Substitutions in a minibinder against a Geodermatophilaceae cupin

The target was a cupin from Geodermatophilaceae, possibly a single domain of the protein: MDDRGPVNLDELATELLADAAMQNALRAAHTLPHPVDGLRQTVIALIRNQDLAEHESPGPATLLVLRGRVRLVAGEQTEVLAAHQISPIPNRRHSLHADEDSVVLLSVAIPQRAPTGTR

The starting binder was a 68-residue minibinder: MDEVERRFSERIRRKGLRLLKKLRELEKRKGRLSDREVERIVVEQGGRDWVMLPLFVMINYLDRRRRQ

The predicted pose of the binder on its target:
């Protein structure tokens, strides 16, 4: 896969699931190779019943499910997401659980201060 | 401190900066690493931080490479 051209997310998801299945921790991730200013994207594979431990997002974020089915947990709220569904990630501590072998795209807005110094 | 860096917890920042230093040292010896090579190292070393640490490191690493 060319790290500078467009990324085929379906092919990447297949590769990451195969990688995750071979890992002791049953997980894999890949940060997309062409970031734009203020946006960062990571594709994450989790094998069934694995969790992404509770954490906070560094900025506004969305979670898109490419494969499988996950549960996004924040406090007492749980949102179930299946393939082709997208949801905002709460701006609070949250965790993720894979109900089946899953691949998700995490997009995070990380604003950069403009270097122009106009103010 | 960079405003982007301030958005991460202190634990992530410390682990990330240490990894960035190791990556820069490795690049001096072996030449520029691909983004995939960097990410594999960071994910492997991330432990419980295997999502947030790559996000921190790749933001800083890719942003610096883009400016050069």
């Amino acid at each position: 896969m060319d790290d500078r051209g467009p990324v085929n997310l379906d092919e990447l998801a297949t590769e990451l699931l195969a990688d995750a299945a071979m890992q002791n921790a049953l997980r894999a991730a890949h940060t997309l190779p062409h970031p734009v200013d203020g946006l960062r994207q990571t594709v994450i594979a989790l094998i069934r019943n694995q969790d992404l431990a509770e954490h906070e997002s560094p900025g506004p974020a969305t979670l898109l499910v490419l494969r499988g089915r996950v549960r996004l947990v924040a406090g007492e709220q749980t949102e179930v997401l299946a393939a082709h569904q997208i949801s905002p990630i709460p701006n609070r501590r949250h965790s993720l659980h894979a109900d089946e072998d899953s691949v998700v795209l995490l997009s995070v807005a990380i604003p950069q201060r403009a270097p122009t110094g106009t103010r | 401190m960079d405003e982007v860096e301030r958005r991460f917890s202190e634990r992530i920042r410390r682990k990330g900066l240490r990894l960035l230093k190791k990556l820069r040292e490795l690049e001096k010896r072996k030449g520029r690493l691909s983004d995939r090579e960097v990410e594999r190292i960071v994910v492997e070393q991330g432990g419980r931080d295997w999502v947030m640490l790559p996000l921190f490191v790749m933001i800083n690493y890719l942003d610096r490479r883009r400016r050069q």

However plausible they seem, the structures and binding effects below were computed, not measured.

1. For the M58D/I59Y variant, predicted affinity improved, and it became the running best. On the binder's fourth helix, Asp58 kept methionine's contact with target Thr31 and added a salt bridge to target Arg40. Tyr59 still lay against that arginine but traded target Ile110 for Arg113, which also paired with binder Asp2 and Glu5. Matching acids to these arginines probably helped, though neither substitution was tested alone.

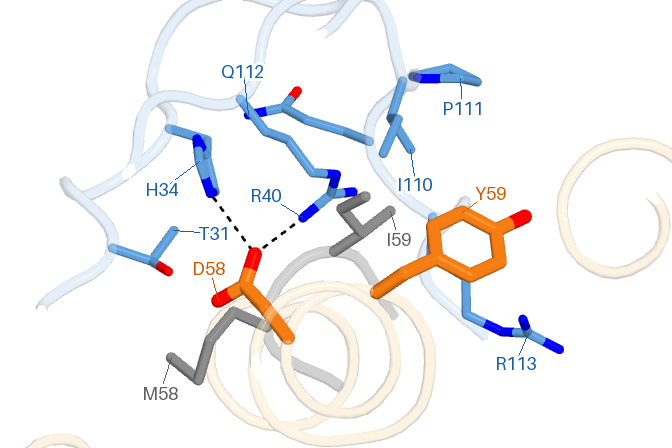
I59Y and M58D near target Thr31, Arg40 and Arg113, with old side chains gray, new ones orange and target residues blue. Throughout, dashed lines are the polar contacts of just the one model drawn; some don't hold up in repeat predictions, and the text doesn't count them.

2. After F8I/E44Y/G46W/M52L, the binder was predicted to hold the target about as tightly as the running best, which stayed in place. Binder Trp46 reached target Arg27, Ala29, Ile44 and Leu52, where glycine had offered almost nothing. However, the pose shifted, binder Leu52 lost methionine's contact with target His55, and binder Asp2 and Glu5 left target Arg113. Gains and losses may have cancelled.

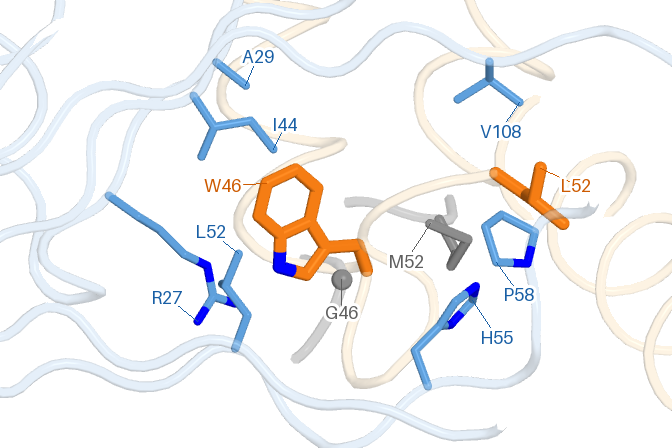
M52L and G46W with target Arg27, Ala29, Ile44, Leu52, His55 and Pro58.

3. Engineered into the running best, R40N/M52A/L55Y/Y59H loosened predicted binding and was discarded. Binder Asn40 made a hydrogen bond to target Asp19 in place of a salt bridge. The smaller Ala52 and His59 gave up packing on target His55 and Pro58, and on Arg40 and Arg113, respectively. Binder Tyr55 gained contact with target Arg40 and Val108, apparently too little compensation in a shifted pose.

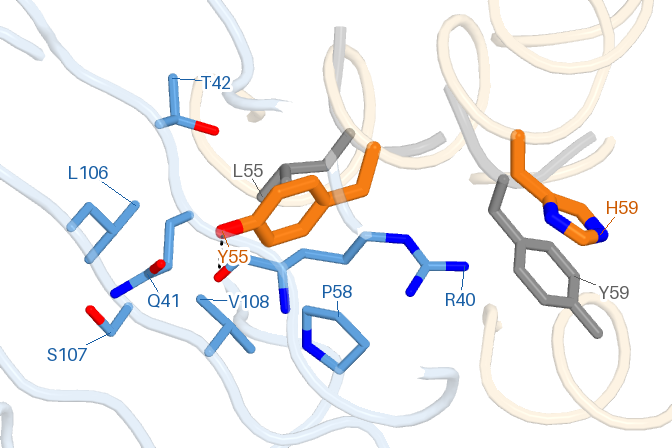
L55Y and Y59H with target Arg40, Thr42, Leu106 and Val108.

4. For the D58E/Y59I/N60Y/D63E variant, predicted affinity fell sharply, and it was dropped. All the replaced residues, on the binder's fourth helix, had engaged target Arg40 or Arg113. Glutamate kept the aspartates' charge, but its extra length may have suited the site poorly. No reliable pose emerged, so the cause remained uncertain.

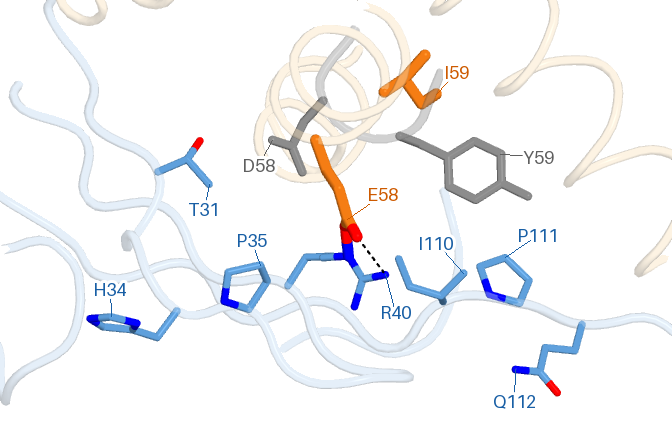
D58E and Y59I with target Thr31, Arg40 and Ile110.

5. After E39Q/D63N, the binder was expected to hold far more loosely, and the running best stood. Binder Glu39 had hydrogen-bonded to target His30 and the Thr31 backbone, while binder Asp63 had paired with target Arg40. The amides preserved shape but removed charge, suggesting that at least one acid mattered, although the pose was too uncertain to show how.

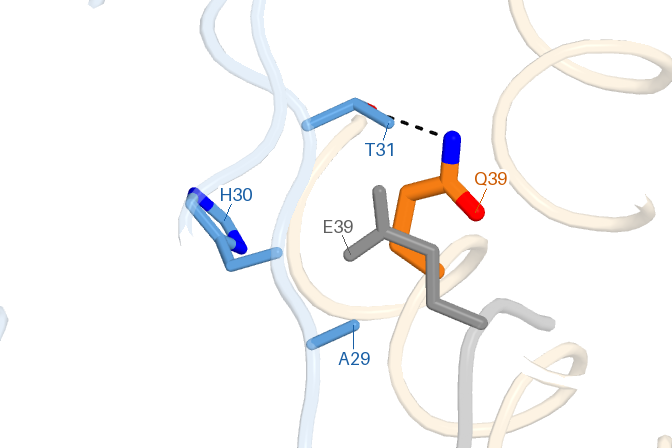
E39Q with target Ala29, His30 and Thr31.

6. Introducing D2N/R64E weakened modelled binding, so it was not kept. Binder Glu64 turned a like-charge encounter with target Arg113 into a salt bridge. Near the binder's N-terminus, however, Asn2 lost aspartate's bridge to that arginine, and Glu5 lost its bridge too. The new pairing apparently could not replace the old ones.

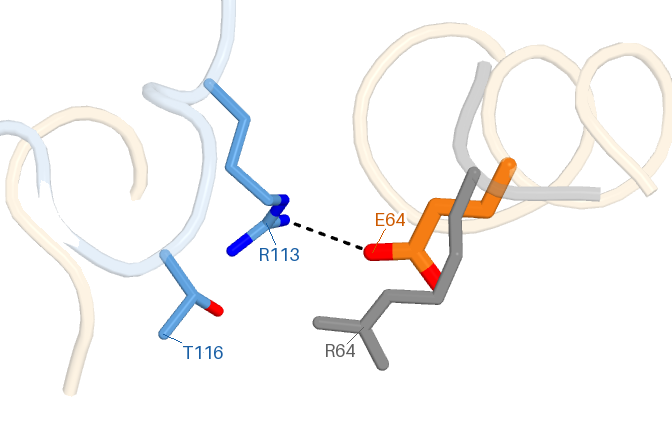
R64E with target Arg113 and Thr116.

7. For the D2A/E39K/R48Q/Q68R variant, computed affinity dropped steeply, and it was set aside. It removed binder loop residue Arg48 from beside target Arg93, a possible repulsion, but also removed the acids that had engaged target Arg113 and His30. Binder Gln68 had made no lasting contact. Without a trustworthy pose, the effects could not be separated.

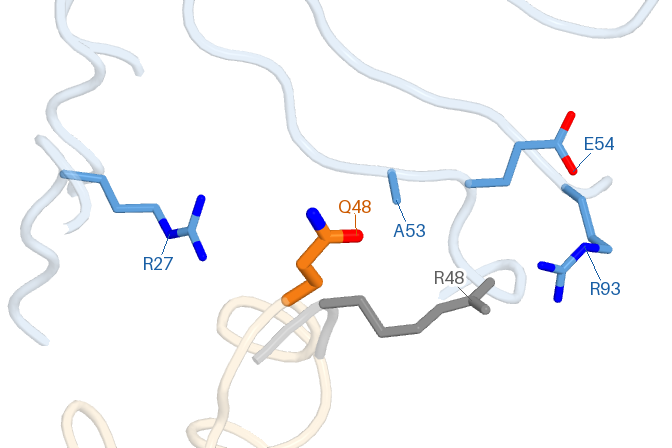
R48Q with target Arg27, Ala53, Glu54 and Arg93.

8. After P54V/N60F, the binder was predicted to hold more tightly, and this became the running best. Binder Val54 packed against target Ala29, where proline had made no steady contact; restoring a backbone NH may also have steadied the fourth helix. Binder Phe60 gave up asparagine's hydrogen bond to target Arg113, and Glu5 lost its salt bridge, while binder Val4, Arg7 and Arg48 gained packing.

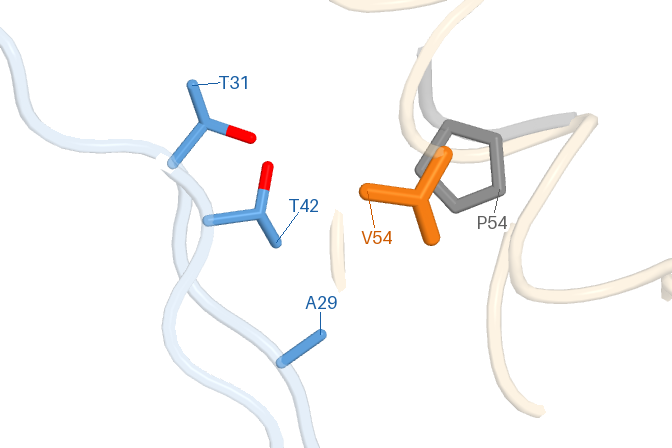
P54V with target Ala29, Thr31 and Thr42.

9. Built into the running best, V4I/F8T/R36V/R64M left predicted binding about level and was not adopted. Binder Ile4 covered target Ile110 and Pro111 as valine had. Thr8 lost phenylalanine's contact with target Pro58, while Met64 removed a positive charge near target Arg113. Binder position 36 only grazed the target before and after. These modest changes may have balanced out.

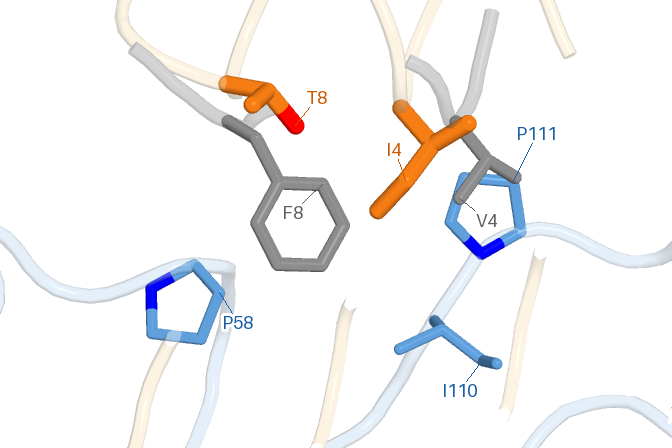
V4I and F8T with target Pro58, Ile110 and Pro111.

10. For the D2E/R40E/Y59W/R66L variant, predicted affinity declined, and the running best was retained. Binder Glu40 faced target Asp19 with a like charge where arginine had formed a salt bridge, a plausible penalty. Binder Glu2, though still acidic, lost the bridge to target Arg113. Trp59 kept tyrosine's packing but not its hydrogen bond to the target Pro111 backbone.

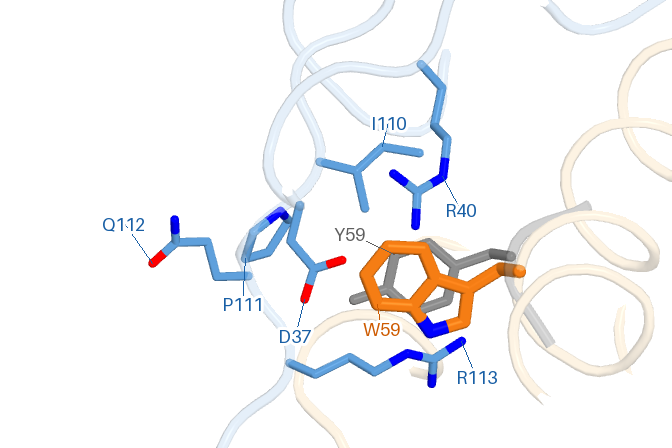
Y59W with target Arg40, Ile110, Pro111 and Arg113.

11. After F8Y/E39K, the modelled hold was looser, and the variant was discarded. Binder Tyr8 rested on target Pro58 just as phenylalanine had. Lys39, on the binder's third helix, touched target Ala29 and hydrogen-bonded to Thr31 but lost glutamate's contacts with His30. Charge reversal was thus the likelier cause, although this time it still allowed a pose.

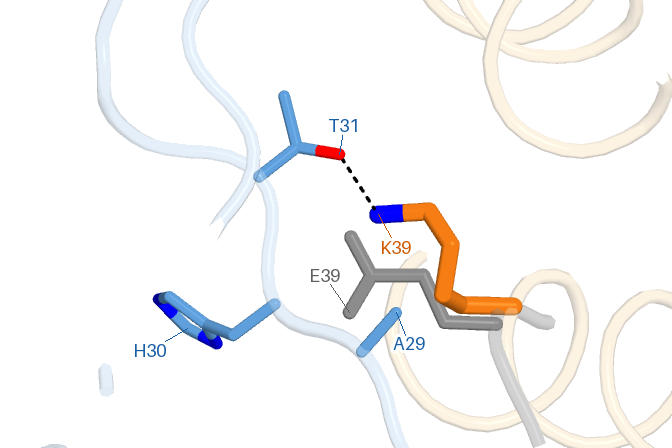
E39K with target Ala29, His30 and Thr31.

12. Added to the running best, K22E/V38I/Y59I/R64P tightened predicted binding and was carried forward. Binder Ile59, the starting residue, packed on target Arg40 and Ile110 without tyrosine's backbone hydrogen bonds. Pro64 removed a positive charge near target Arg113, and binder Leu55 gained packing on target Arg40. Binder positions 22 and 38 made no steady contact, and the contacts only partly explained the gain. Y59I alone was therefore unlikely to account for variant 4.

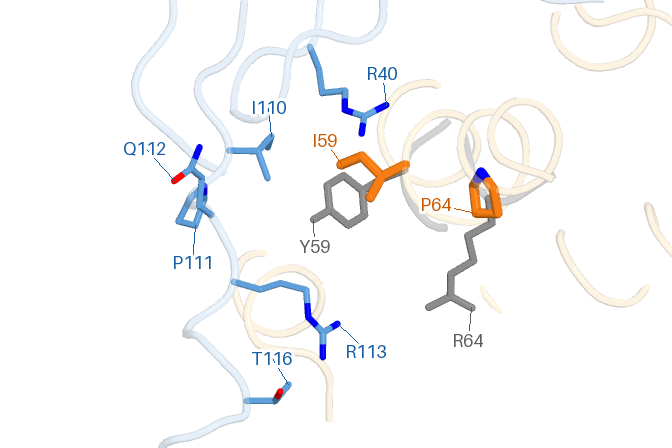
Y59I and R64P with target Arg40, Ile110 and Arg113.

13. For the V4Y/G47D/M52N/D63Y variant, computed affinity declined, so it was dropped. Binder Tyr4 spread from target Ile110 onto Pro111 and Gln112. However, binder Asp47 lost glycine's backbone hydrogen bond to target Arg27, Asn52 traded packing on target His55 and Pro58 for a hydrogen bond to the Glu56 backbone, and Tyr63 lost the salt bridge to target Arg40. Those losses probably outweighed the added surface.

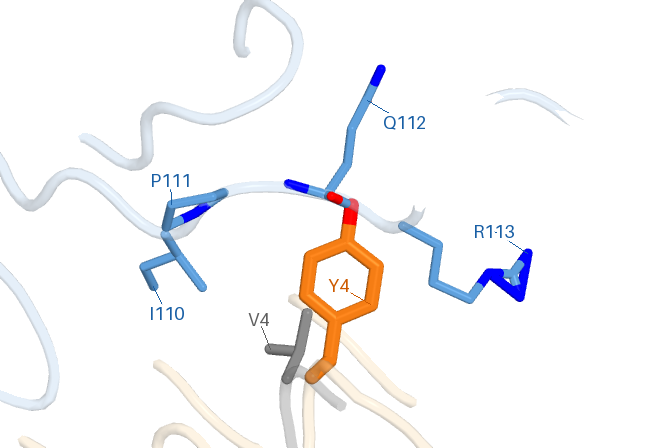
V4Y with target Ile110, Pro111, Gln112 and Arg113.

14. After R36M/V43I, the binder was expected to hold more loosely, and the running best stood. Binder Arg36 had by now formed salt bridges with Glu15 and Asp19 on a target helix; methionine kept only its packing on His30. Binder Ile43 extended valine's contact from target Arg27 to Ala28 and Ala29, apparently too little to offset the lost charge pairing.

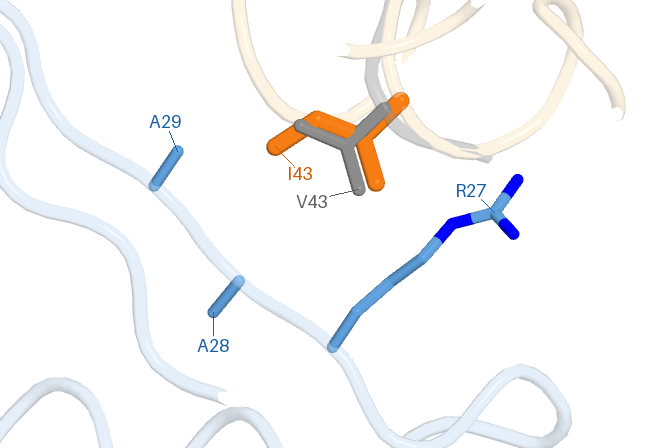
V43I with target Arg27, Ala28 and Ala29.

15. Placed in the running best, R48A/D58H loosened predicted binding and was not kept. Binder His58 still touched target Thr31 but lost aspartate's salt bridge to target Arg40, while binder Ala48 nearly lost contact with target Ala53. The result fitted a preference for acid at position 58 without isolating it.

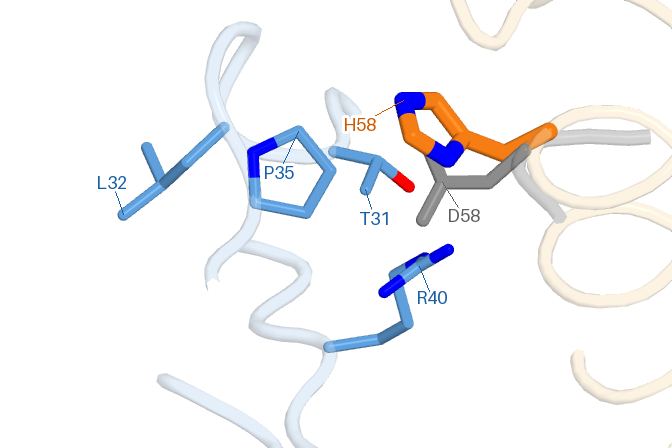
D58H with target Thr31, Leu32, Pro35 and Arg40.

16. For the R36K/G47E variant, predicted affinity declined, and it was discarded. Binder Lys36 kept the bridge to target Glu15 but lost Asp19 and His30, perhaps because lysine lacks arginine's broad, flat charged group. Binder Glu47 preserved the backbone hydrogen bond to target Arg27, though replacing a loop glycine may have added strain.

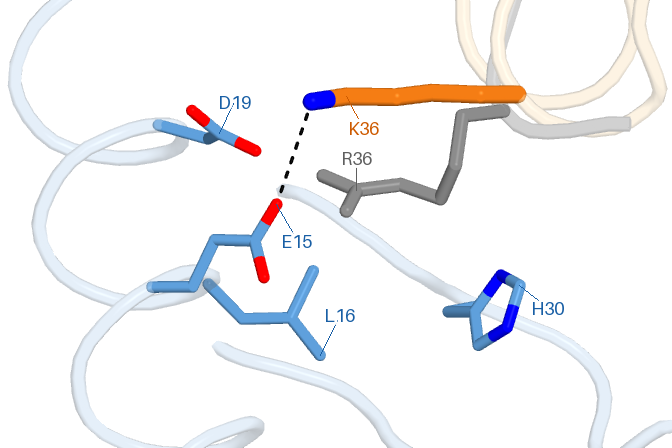
R36K with target Glu15, Asp19 and His30.

The best design overall was variant 12, which had a confidently modelled interface and was predicted to bind far better than the start: MDEVERRFSERIRRKGLRLLKELRELEKRKGRLSDREIERIVVEQGGRDWVMLVLFVDIFYLDPRRRQ

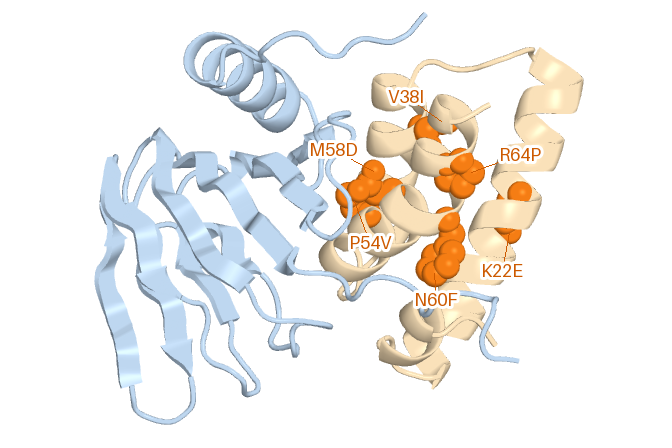
The final complex, with the target pale blue, the binder pale orange and side chains that differ from the start as orange spheres.

The predictions favored a binder that combined matched charges with hydrophobic packing. Binder Asp58 and Asp63 paired with target Arg40, Asp2 with target Arg113, and Arg67 with target Asp37. Binder Arg36 and Arg40 met the target's acidic Glu15/Asp19 patch, and binder Glu39 hydrogen-bonded to target His30 and Thr31.

Nonpolar side chains suited the rest. Binder Trp50 and Val51 covered target Ile44 and Leu52, binder Met52 and Leu55 lay on target Pro58, and binder Val4 and Ile59 met target Ile110. Binder Val43 and Gly47 bonded to target Arg27 through their backbones. The favored designs also replaced the proline at binder position 54 with valine and, finally, removed the positive charge at 64.

Because substitutions always came in groups, individual assignments remained inferences. On that evidence, the predictions argued against neutralizing or reversing the acids at binder positions 2, 39, 58 and 63, replacing the arginine at 40, or giving up Met52's packing. Even charge-preserving swaps appeared in variants with weaker predicted binding, and added bulk did not appear to repay a lost salt bridge.